The target was an AsnC family transcriptional regulator from Pseudomonadota.

Target sequence: MLDPAKVGAGLTVFARVWFKTQDAEVTLRFAEAVRRFPEVMECYLTTGECDAVLRIVTADLHSYWRFQADHLTRIPSVLSVKTDVPMETLKRSYELPVR

Starting minibinder: NNYRKIAIAIDFAQDILRFYRRNVSDDKKINDKMIDDFLYYSEKYENDPEKIIKEFVKAFAKNFSKKQRKEVLKKAEKAIELLQ

A model of the two together, with the target as the first chain:
């Protein structure tokens, strides 16, 4: 199993994305664009304040800035992006809760 | 390493890029230069996010009209307030 830091994937970032409009064509084109980016590990359409949340993995903040500025924000449907960088992991679990 | 303050500077720079694209030009060369300038200042002043913001604005101010510069400075002021 590859160590993320050893393969230049040492930074995880969560990007909150707002779309210009919320019609199906905009969503489809955004999904198509995002699927081409290996940096994007996960992408969710959300019901909250923003329209989508992406988990993005890059080598560092420098690489993230280039990715955001060169690619993410150039997707025509994207109105704005807000970056959340995890400061500290307080809990992580991969076990599903059993009821 | 203070990721919160650097993230504020990144979001500011992205907001300025978006403002330029929407109000001035989507010229690839200018956009690429803005991207590179932010990287340069972020590396040069990595412990001083306020200076990163100020130097980025100074470097790019000539590409905006006087009215647009007022809006850019307002955005910079808000970002600097968030650093506090």
């Amino acid at each position: 199993m590859l160590d993320p830091a050893k393969v230049g994937a040492g930074l995880t970032v969560f990007a909150r994305v707002w779309f210009k409009t919320q019609d199906a064509e905009v969503t489809l084109r955004f999904a198509e664009a995002v699927r081409r980016f290996p940096e994007v590990m996960e992408c969710y359409l959300t019901t909250g304040e923003c329209d989508a949340v992406l988990r993005i993995v890059t080598a560092d903040l420098h690489s993230y800035w280039r990715f955001q500025a060169d690619h993410l924000t150039r997707i025509p449907s994207v109105l704005s992006v807000k970056t959340d960088v995890p400061m500290e992991t307080l809990k992580r679990s991969y076990e599903l809760p059993v009821r | 390493n203070n990721y919160r303050k650097i993230a504020i500077a990144i979001d500011f720079a992205q907001d300025i890029l978006r403002f330029y694209r929407r109000n001035v030009s989507d010229d690839k060369k200018i956009n690429d230069k803005m991207i590179d300038d932010f990287l340069y200042y972020s590396e040069k002043y990595e412990n001083d996010p306020e200076k990163i913001i100020k130097e980025f604005v100074k470097a790019f101010a000539k590409n905006f009209s006087k009215k647009q510069r007022k809006e850019v400075l307002k955005k910079a002021e808000k970002a600097i307030e968030l650093l506090q």

All structures and effects on binding described here were computed predictions, and none was measured.

With F38I installed in its second helix, the binder was predicted to bind about as well as the starting design. Ile38 lay against the target's Trp65, as Phe38 had, so an aromatic ring did not seem essential there. Elsewhere, the binder's Gln14 gained a hydrogen bond to the target's Gln68, while binder Leu17 and Ile35 each gave up an interaction with Trp65. The starting sequence remained the working design.

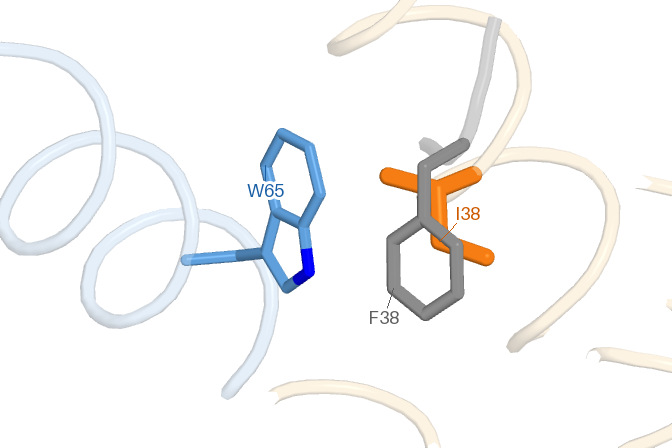
F38I beside the target's Trp65, with the old side chain in gray, the new one in orange and target residues in blue. Each close-up shows one of several predicted models, with close polar atoms joined by dashes; the text follows the consensus of the predictions, so the two can differ.

For the N31I variant, predicted affinity rose. Asn31, in the second helix, had only grazed the target's Arg74, and Ile31 made no lasting contact with the target. The binder shifted, however, and its Gln14 now hydrogen-bonded to the target's Gln68 and to the backbone of Val81, although some other first-helix contacts were lost. The benefit was probably indirect, arising from how the binder sat. N31I entered the working design.

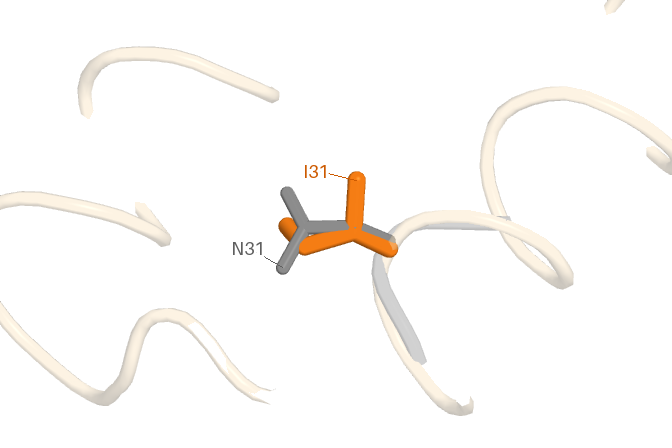
N31I, with the old binder laid onto the new pose and no target residue near enough to draw.

Modelling Q14E, in the first helix, suggested poorer binding. Gln14 had linked the target's helix to its strand through hydrogen bonds to Gln68, Thr73 and the Val81 backbone. In a shifted pose, Glu14 kept Gln68 but traded the other partners for Thr83. A glutamine amide can both donate and accept hydrogen bonds, whereas a carboxylate only accepts, which may explain why the original network did not survive. Gln14 stayed.

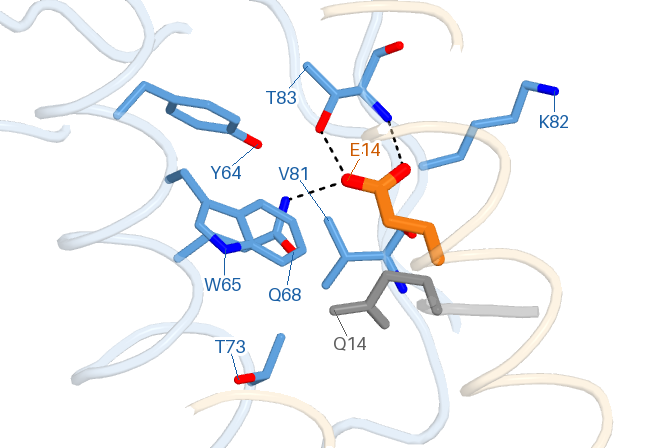
Q14E among the target's Tyr64, Trp65, Gln68, Thr73, Val81, Lys82 and Thr83.

The binder carrying E43Q was predicted to underperform the working design. Glu43, in the second helix, had rested against the target's His62 and formed a salt bridge with Arg66. Neutral Gln43 lost the bridge and only brushed His62, and the pose moved. Removing a negative charge beside an arginine was a plausible cause, and the change was dropped.

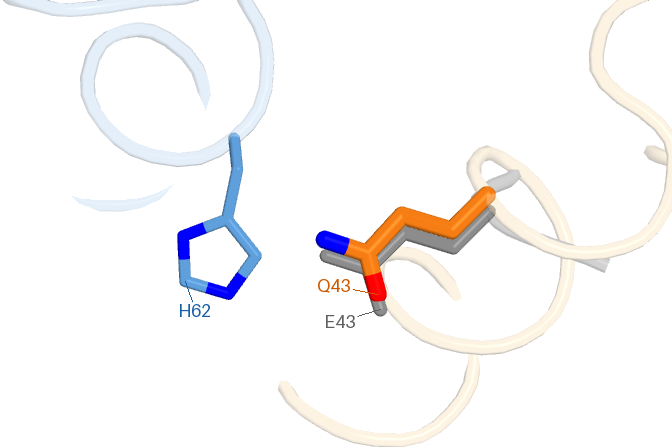
E43Q near the target's His62, with the old binder laid onto the new pose.

The L39Y variant was computed to bind more weakly than the working design. From the second helix, Leu39 had fitted against the target's Trp65, Arg66 and Ala69. Tyr39 retained only Trp65, and the salt bridge from the binder's Glu43 to Arg66 disappeared as well. A compact, branched side chain apparently suited this stretch of target helix better than a long, flat ring, and Leu39 was kept.

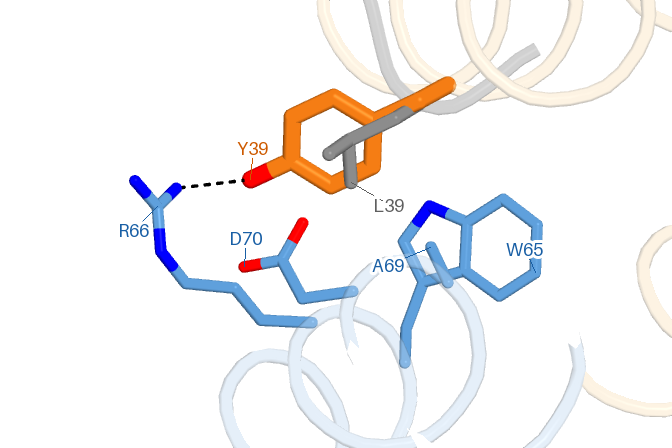
L39Y with the target's Trp65, Arg66, Ala69 and Asp70.

Changing the first helix with I6W lowered predicted binding. Trp6 touched the target's Leu61 just as Ile6 had, so its extra bulk found no new partner, while the binder's Leu39 lost contact with the target's Arg66. These small differences did not clearly explain the decline. The working design kept Ile6.

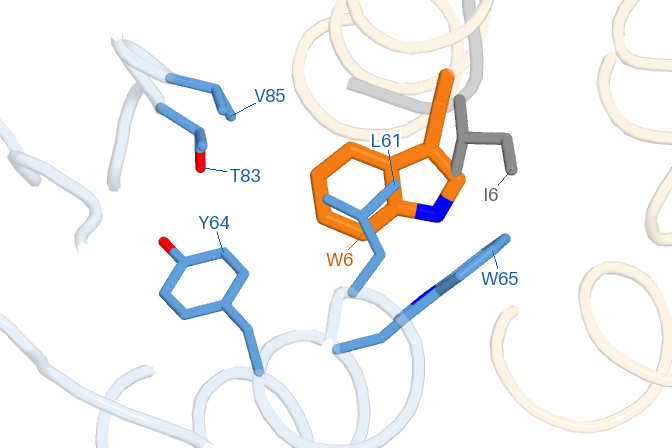
I6W with the target's Leu61, Tyr64, Trp65, Thr83 and Val85.

With D36E in the second helix, the binder was expected to be an inferior one. Asp36 had formed a salt bridge with the target's Arg74, and the longer Glu36 paired with Arg66 instead. The binder's Gln14 also lost its hydrogen bonds to target Thr73 and the Val81 backbone, and binder Arg21 lost its bond to the Val78 backbone. Since the charge was unchanged, reach seemed to matter, and Asp36 was retained.

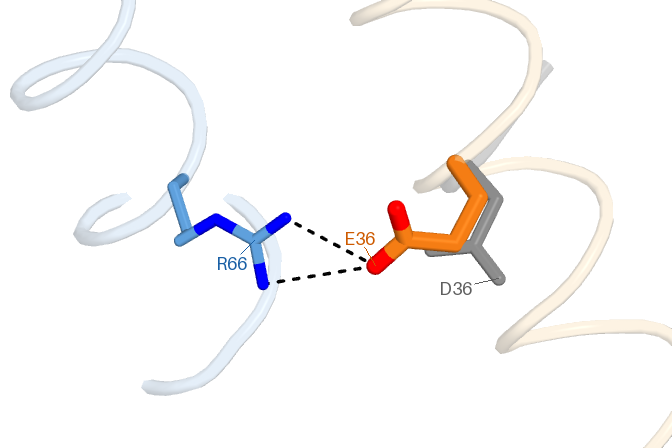
D36E near the target's Arg66, with the old binder laid onto the new pose.

For the D11V variant, predicted affinity fell sharply. Asp11, in the first helix, had lain against the target's Lys82 and hydrogen-bonded to the backbone of Thr83. With Val11 the binder could not be placed reliably, so no new contacts could be read. Valine's side chain cannot hydrogen-bond and is a poor helix former, and either property could have contributed. The change was discarded.

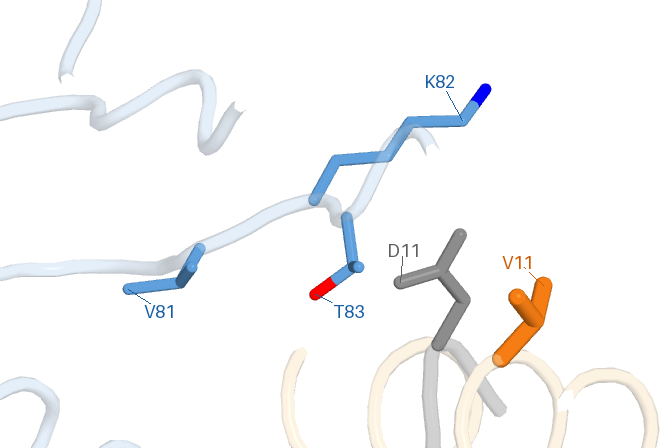
D11V with the target's Val81, Lys82 and Thr83.

Modelling I10L suggested essentially unchanged binding. Ile10, in the first helix, had leaned on the target's Trp65, and Leu10 touched both Trp65 and Tyr64. The two side chains are alike in size and hydrophobicity, and the added contact brought no evident benefit. Ile10 stayed in the working design.

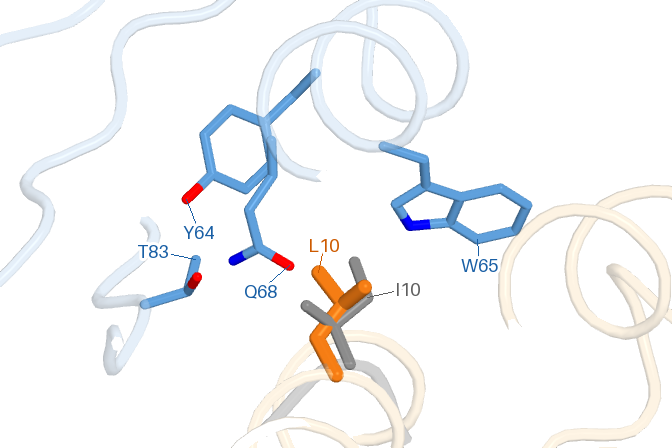
I10L with the target's Tyr64, Trp65, Gln68 and Thr83.

The binder carrying D11N was predicted to outperform the working design. Asn11 preserved the contact with the target's Lys82 and the hydrogen bond to the Thr83 backbone, and it also settled against Thr83. Farther along the first helix, the binder's Arg18 gained a hydrogen bond to target Ser80. Taken with the valine result, this suggested that position 11 needed a polar group for the strand but no negative charge, even beside a lysine. D11N was carried forward with N31I.

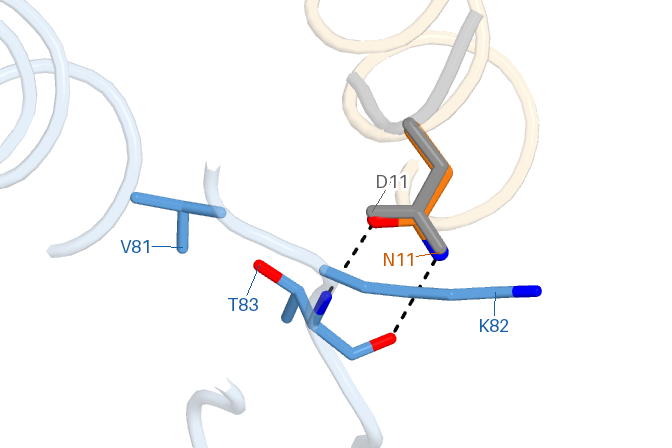
D11N with the target's Val81, Lys82 and Thr83.

The E43D variant was computed to bind more weakly than this new working design. The shorter Asp43 stayed against the target's His62 and hydrogen-bonded to it, but lacked the salt bridge that Glu43 had made with Arg66. Keeping the charge at this second-helix position was evidently not enough, and Glu43 remained.

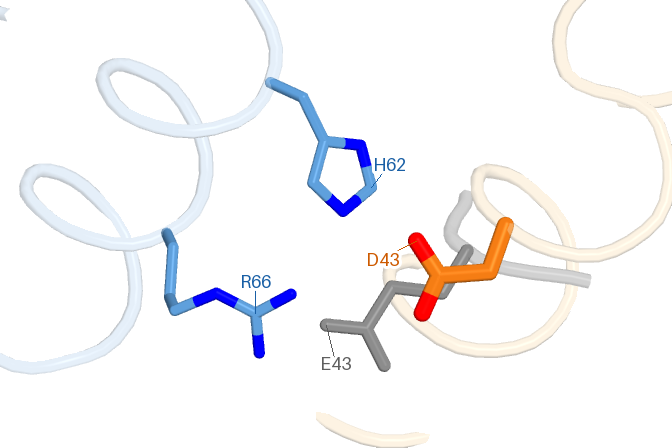
E43D with the target's His62 and Arg66.

In the second helix, F38L raised predicted binding. By this stage Phe38 had no steady contact with the target, and Leu38 had none either. The differences appeared in the first helix, where the binder's Ala7 met target Trp65 and its Asp15 formed a salt bridge with Lys82, while contacts with the target's Leu11, Leu61 and Gln68 were lost. Leucine may have altered how the binder's helices sat together, though isoleucine had brought no gain in the starting design. F38L joined the working design.

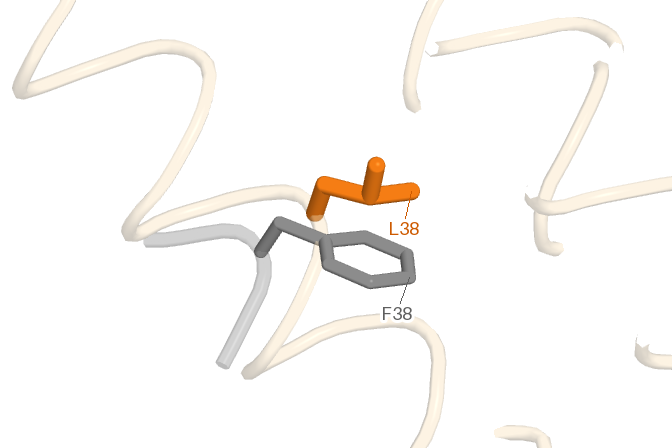
F38L, with no target residue near enough to draw.

With A7S installed, the binder was predicted to be far inferior. Ala7, in the first helix, had nestled against the target's Trp65, whereas Ser7 made only glancing contact with Trp65 and Val85. A hydroxyl is costly to bury without a hydrogen-bond partner, which probably made it a poor match for this hydrophobic patch. A new contact between binder Tyr3 and target Val85 did not compensate, and Ala7 was kept.

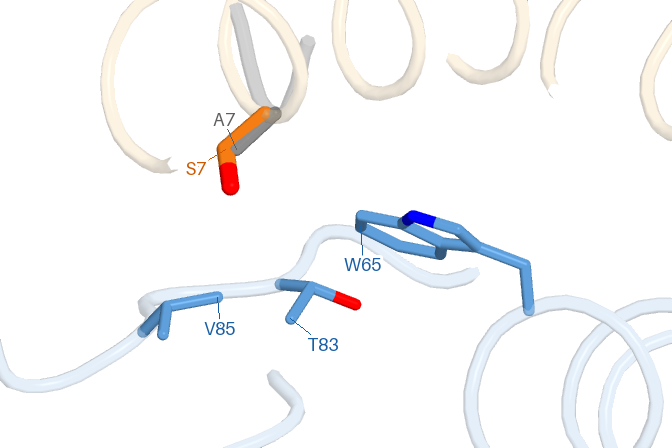
A7S with the target's Trp65, Thr83 and Val85.

For the R21Y variant, predicted affinity dropped steeply. Arg21, late in the first helix, had lain along the target's Leu79 and hydrogen-bonded to the backbone of Val78 and Leu79, despite the like charge of target Lys20 nearby. The tyrosine variant yielded no trustworthy binding pose. A rigid ring with a single hydroxyl presumably could not replace arginine's flexible reach and several donor groups. Arg21 stayed.

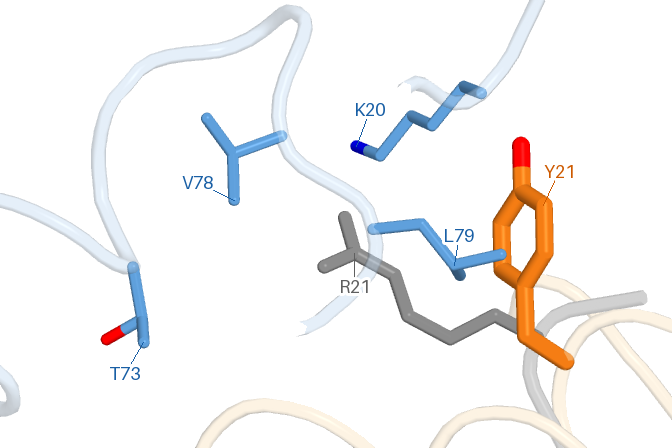
R21Y with the target's Lys20, Thr73, Val78 and Leu79.

Modelling E43D again, now alongside F38L, suggested much poorer binding. This time Asp43 kept the salt bridge to the target's Arg66 and added a hydrogen bond to His62, so a missing bridge could not account for both aspartate results. The binder did lose the contacts from Ala7 to target Trp65 and from Asp15 to target Lys82. The shorter acid may have reached its partners only at a cost to the fit elsewhere, and it was again rejected.

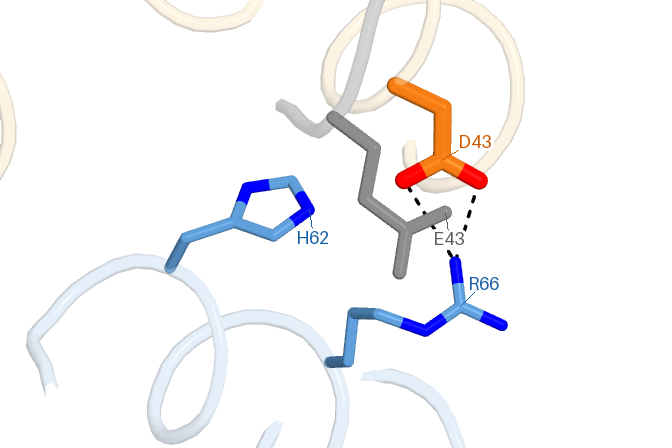
E43D with the target's His62 and Arg66, the old binder laid onto the new pose.

The binder carrying I10L, also revisited, was predicted to fall far short of the working design. Where Ile10 had touched only the target's Trp65, Leu10 spread across Tyr64, Trp65, Gln68 and Thr83. Yet the binder's Ala7, Asp15 and Arg18 lost their packing with target Trp65, Lys82 and Trp18, respectively. A swap that had been neutral earlier seemed incompatible with the fit reached after D11N and F38L, and Ile10 was retained.

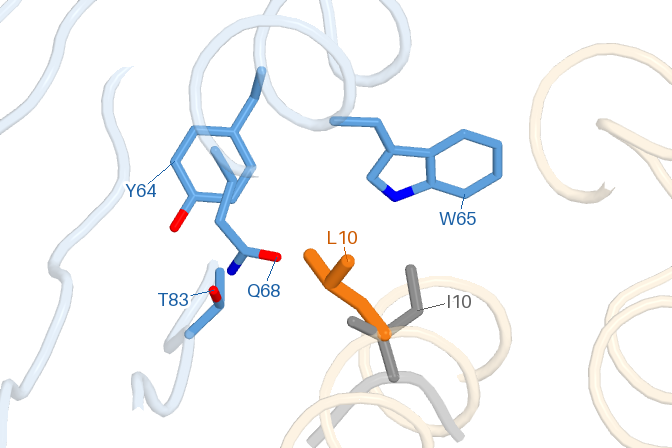
I10L in the updated binder, with the target's Tyr64, Trp65, Gln68 and Thr83.

The L17F variant was computed to bind much more weakly. Leu17, in the first helix, had only skimmed the target's Thr73 and Leu79, and Phe17 held no consistent contact. Once more, binder Ala7 parted from target Trp65 and binder Asp15 from target Lys82. The larger ring may have disturbed the seating of the helix, though its own contacts did not explain so large a loss. Leu17 remained.

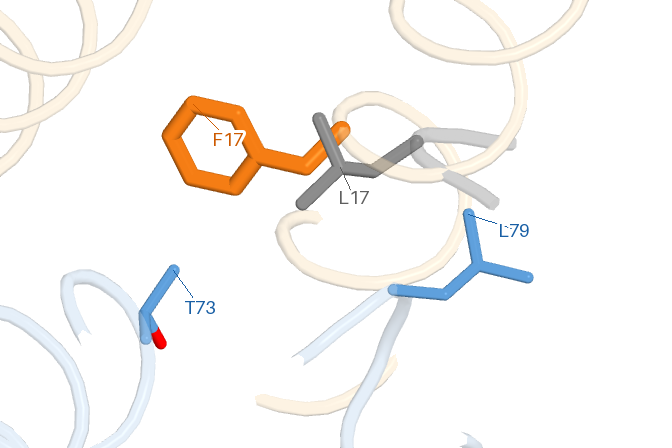
L17F with the target's Thr73 and Leu79.

In the same helix, R18L greatly lowered predicted binding. Arg18 had stretched across the target's Trp18 and Leu79 and hydrogen-bonded to Ser80, while Leu18 merely touched Ser80. The pose shifted, and the binder's Ile6 and Ala7 came away from target Trp65. Arginine's length and hydrogen bonding apparently outweighed any repulsion from the target's nearby Lys82, so it was kept.

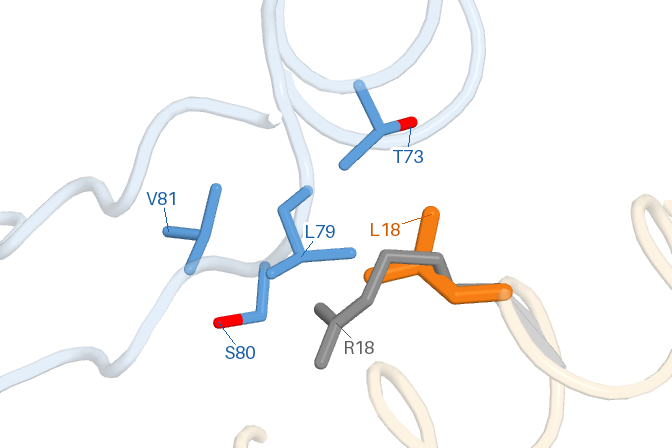
R18L with the target's Thr73, Leu79, Ser80 and Val81, the old binder laid onto the new pose.

With Y3W at the start of the first helix, the binder was expected to bind less well. Tyr3 had rested on the target's Leu61, and Trp3 kept that contact while extending to Val85 and Met87 in a target loop. The broader contact gave no clue to the decline, and the change was not adopted.

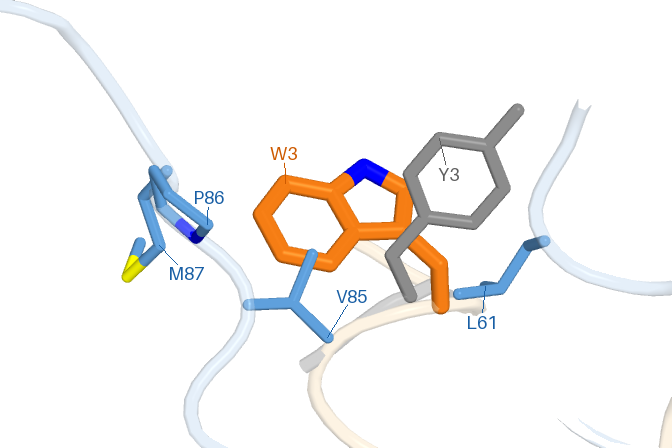
Y3W with the target's Leu61, Val85, Pro86 and Met87.

The best design overall combined N31I, D11N and F38L. It was predicted to bind far better than the starting design, with a confidently modelled interface.

Final sequence: NNYRKIAIAINFAQDILRFYRRNVSDDKKIIDKMIDDLLYYSEKYENDPEKIIKEFVKAFAKNFSKKQRKEVLKKAEKAIELLQ

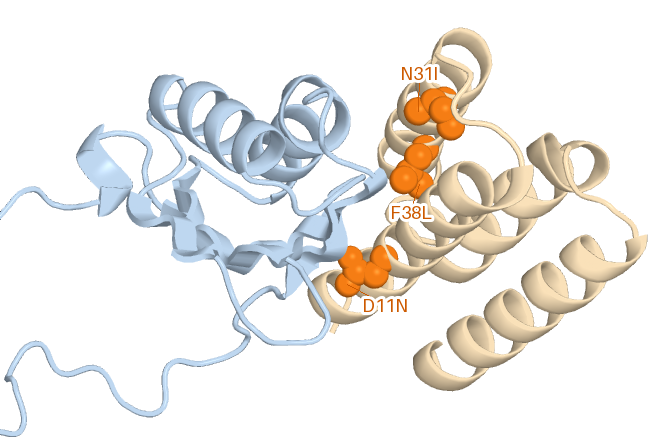
The final complex, with the target in pale blue, the binder in pale orange and the side chains that differ from the start as orange spheres.

The predictions favored a binder that covered the target's helix around Trp65 with modestly sized nonpolar side chains. The binder's Ile6, Ala7, Ile10 and Leu39 all met that tryptophan, with Tyr3 beside the target's Leu61 and Ile35 against its Ala69, Thr73 and Arg74. Larger aromatics at binder positions 3, 6, 17 and 39 were disfavored, as was a hydroxyl at position 7.

Along the target's strand from Leu79 to Thr83, the predictions favored polar side chains, several of them bonding to the backbone. Neutral amides did better than acids at binder positions 11 and 14, where Asn11 bonded to target Thr83 and Gln14 to Thr73 and Val81. Long arginines suited positions 18 and 21, reaching the target's Ser80, Leu79 and Val78. Replacing the polar residue at 11, 18 or 21 with valine, leucine or tyrosine, respectively, was heavily penalized.

Acids were favored opposite the target's basic residues, and length mattered where it was varied: the binder's Asp36 faced Arg74 and its Glu43 faced Arg66, supported by salt bridges from Asp15, Asp26 and Asp32 to the target's Lys82, Lys20 and Arg74. Ile31 and Leu38 improved predicted binding without steady target contact, so positions outside the interface deserved attention too. Added contacts alone were a poor guide, and even a conservative swap could fare differently once other parts of the binder had changed.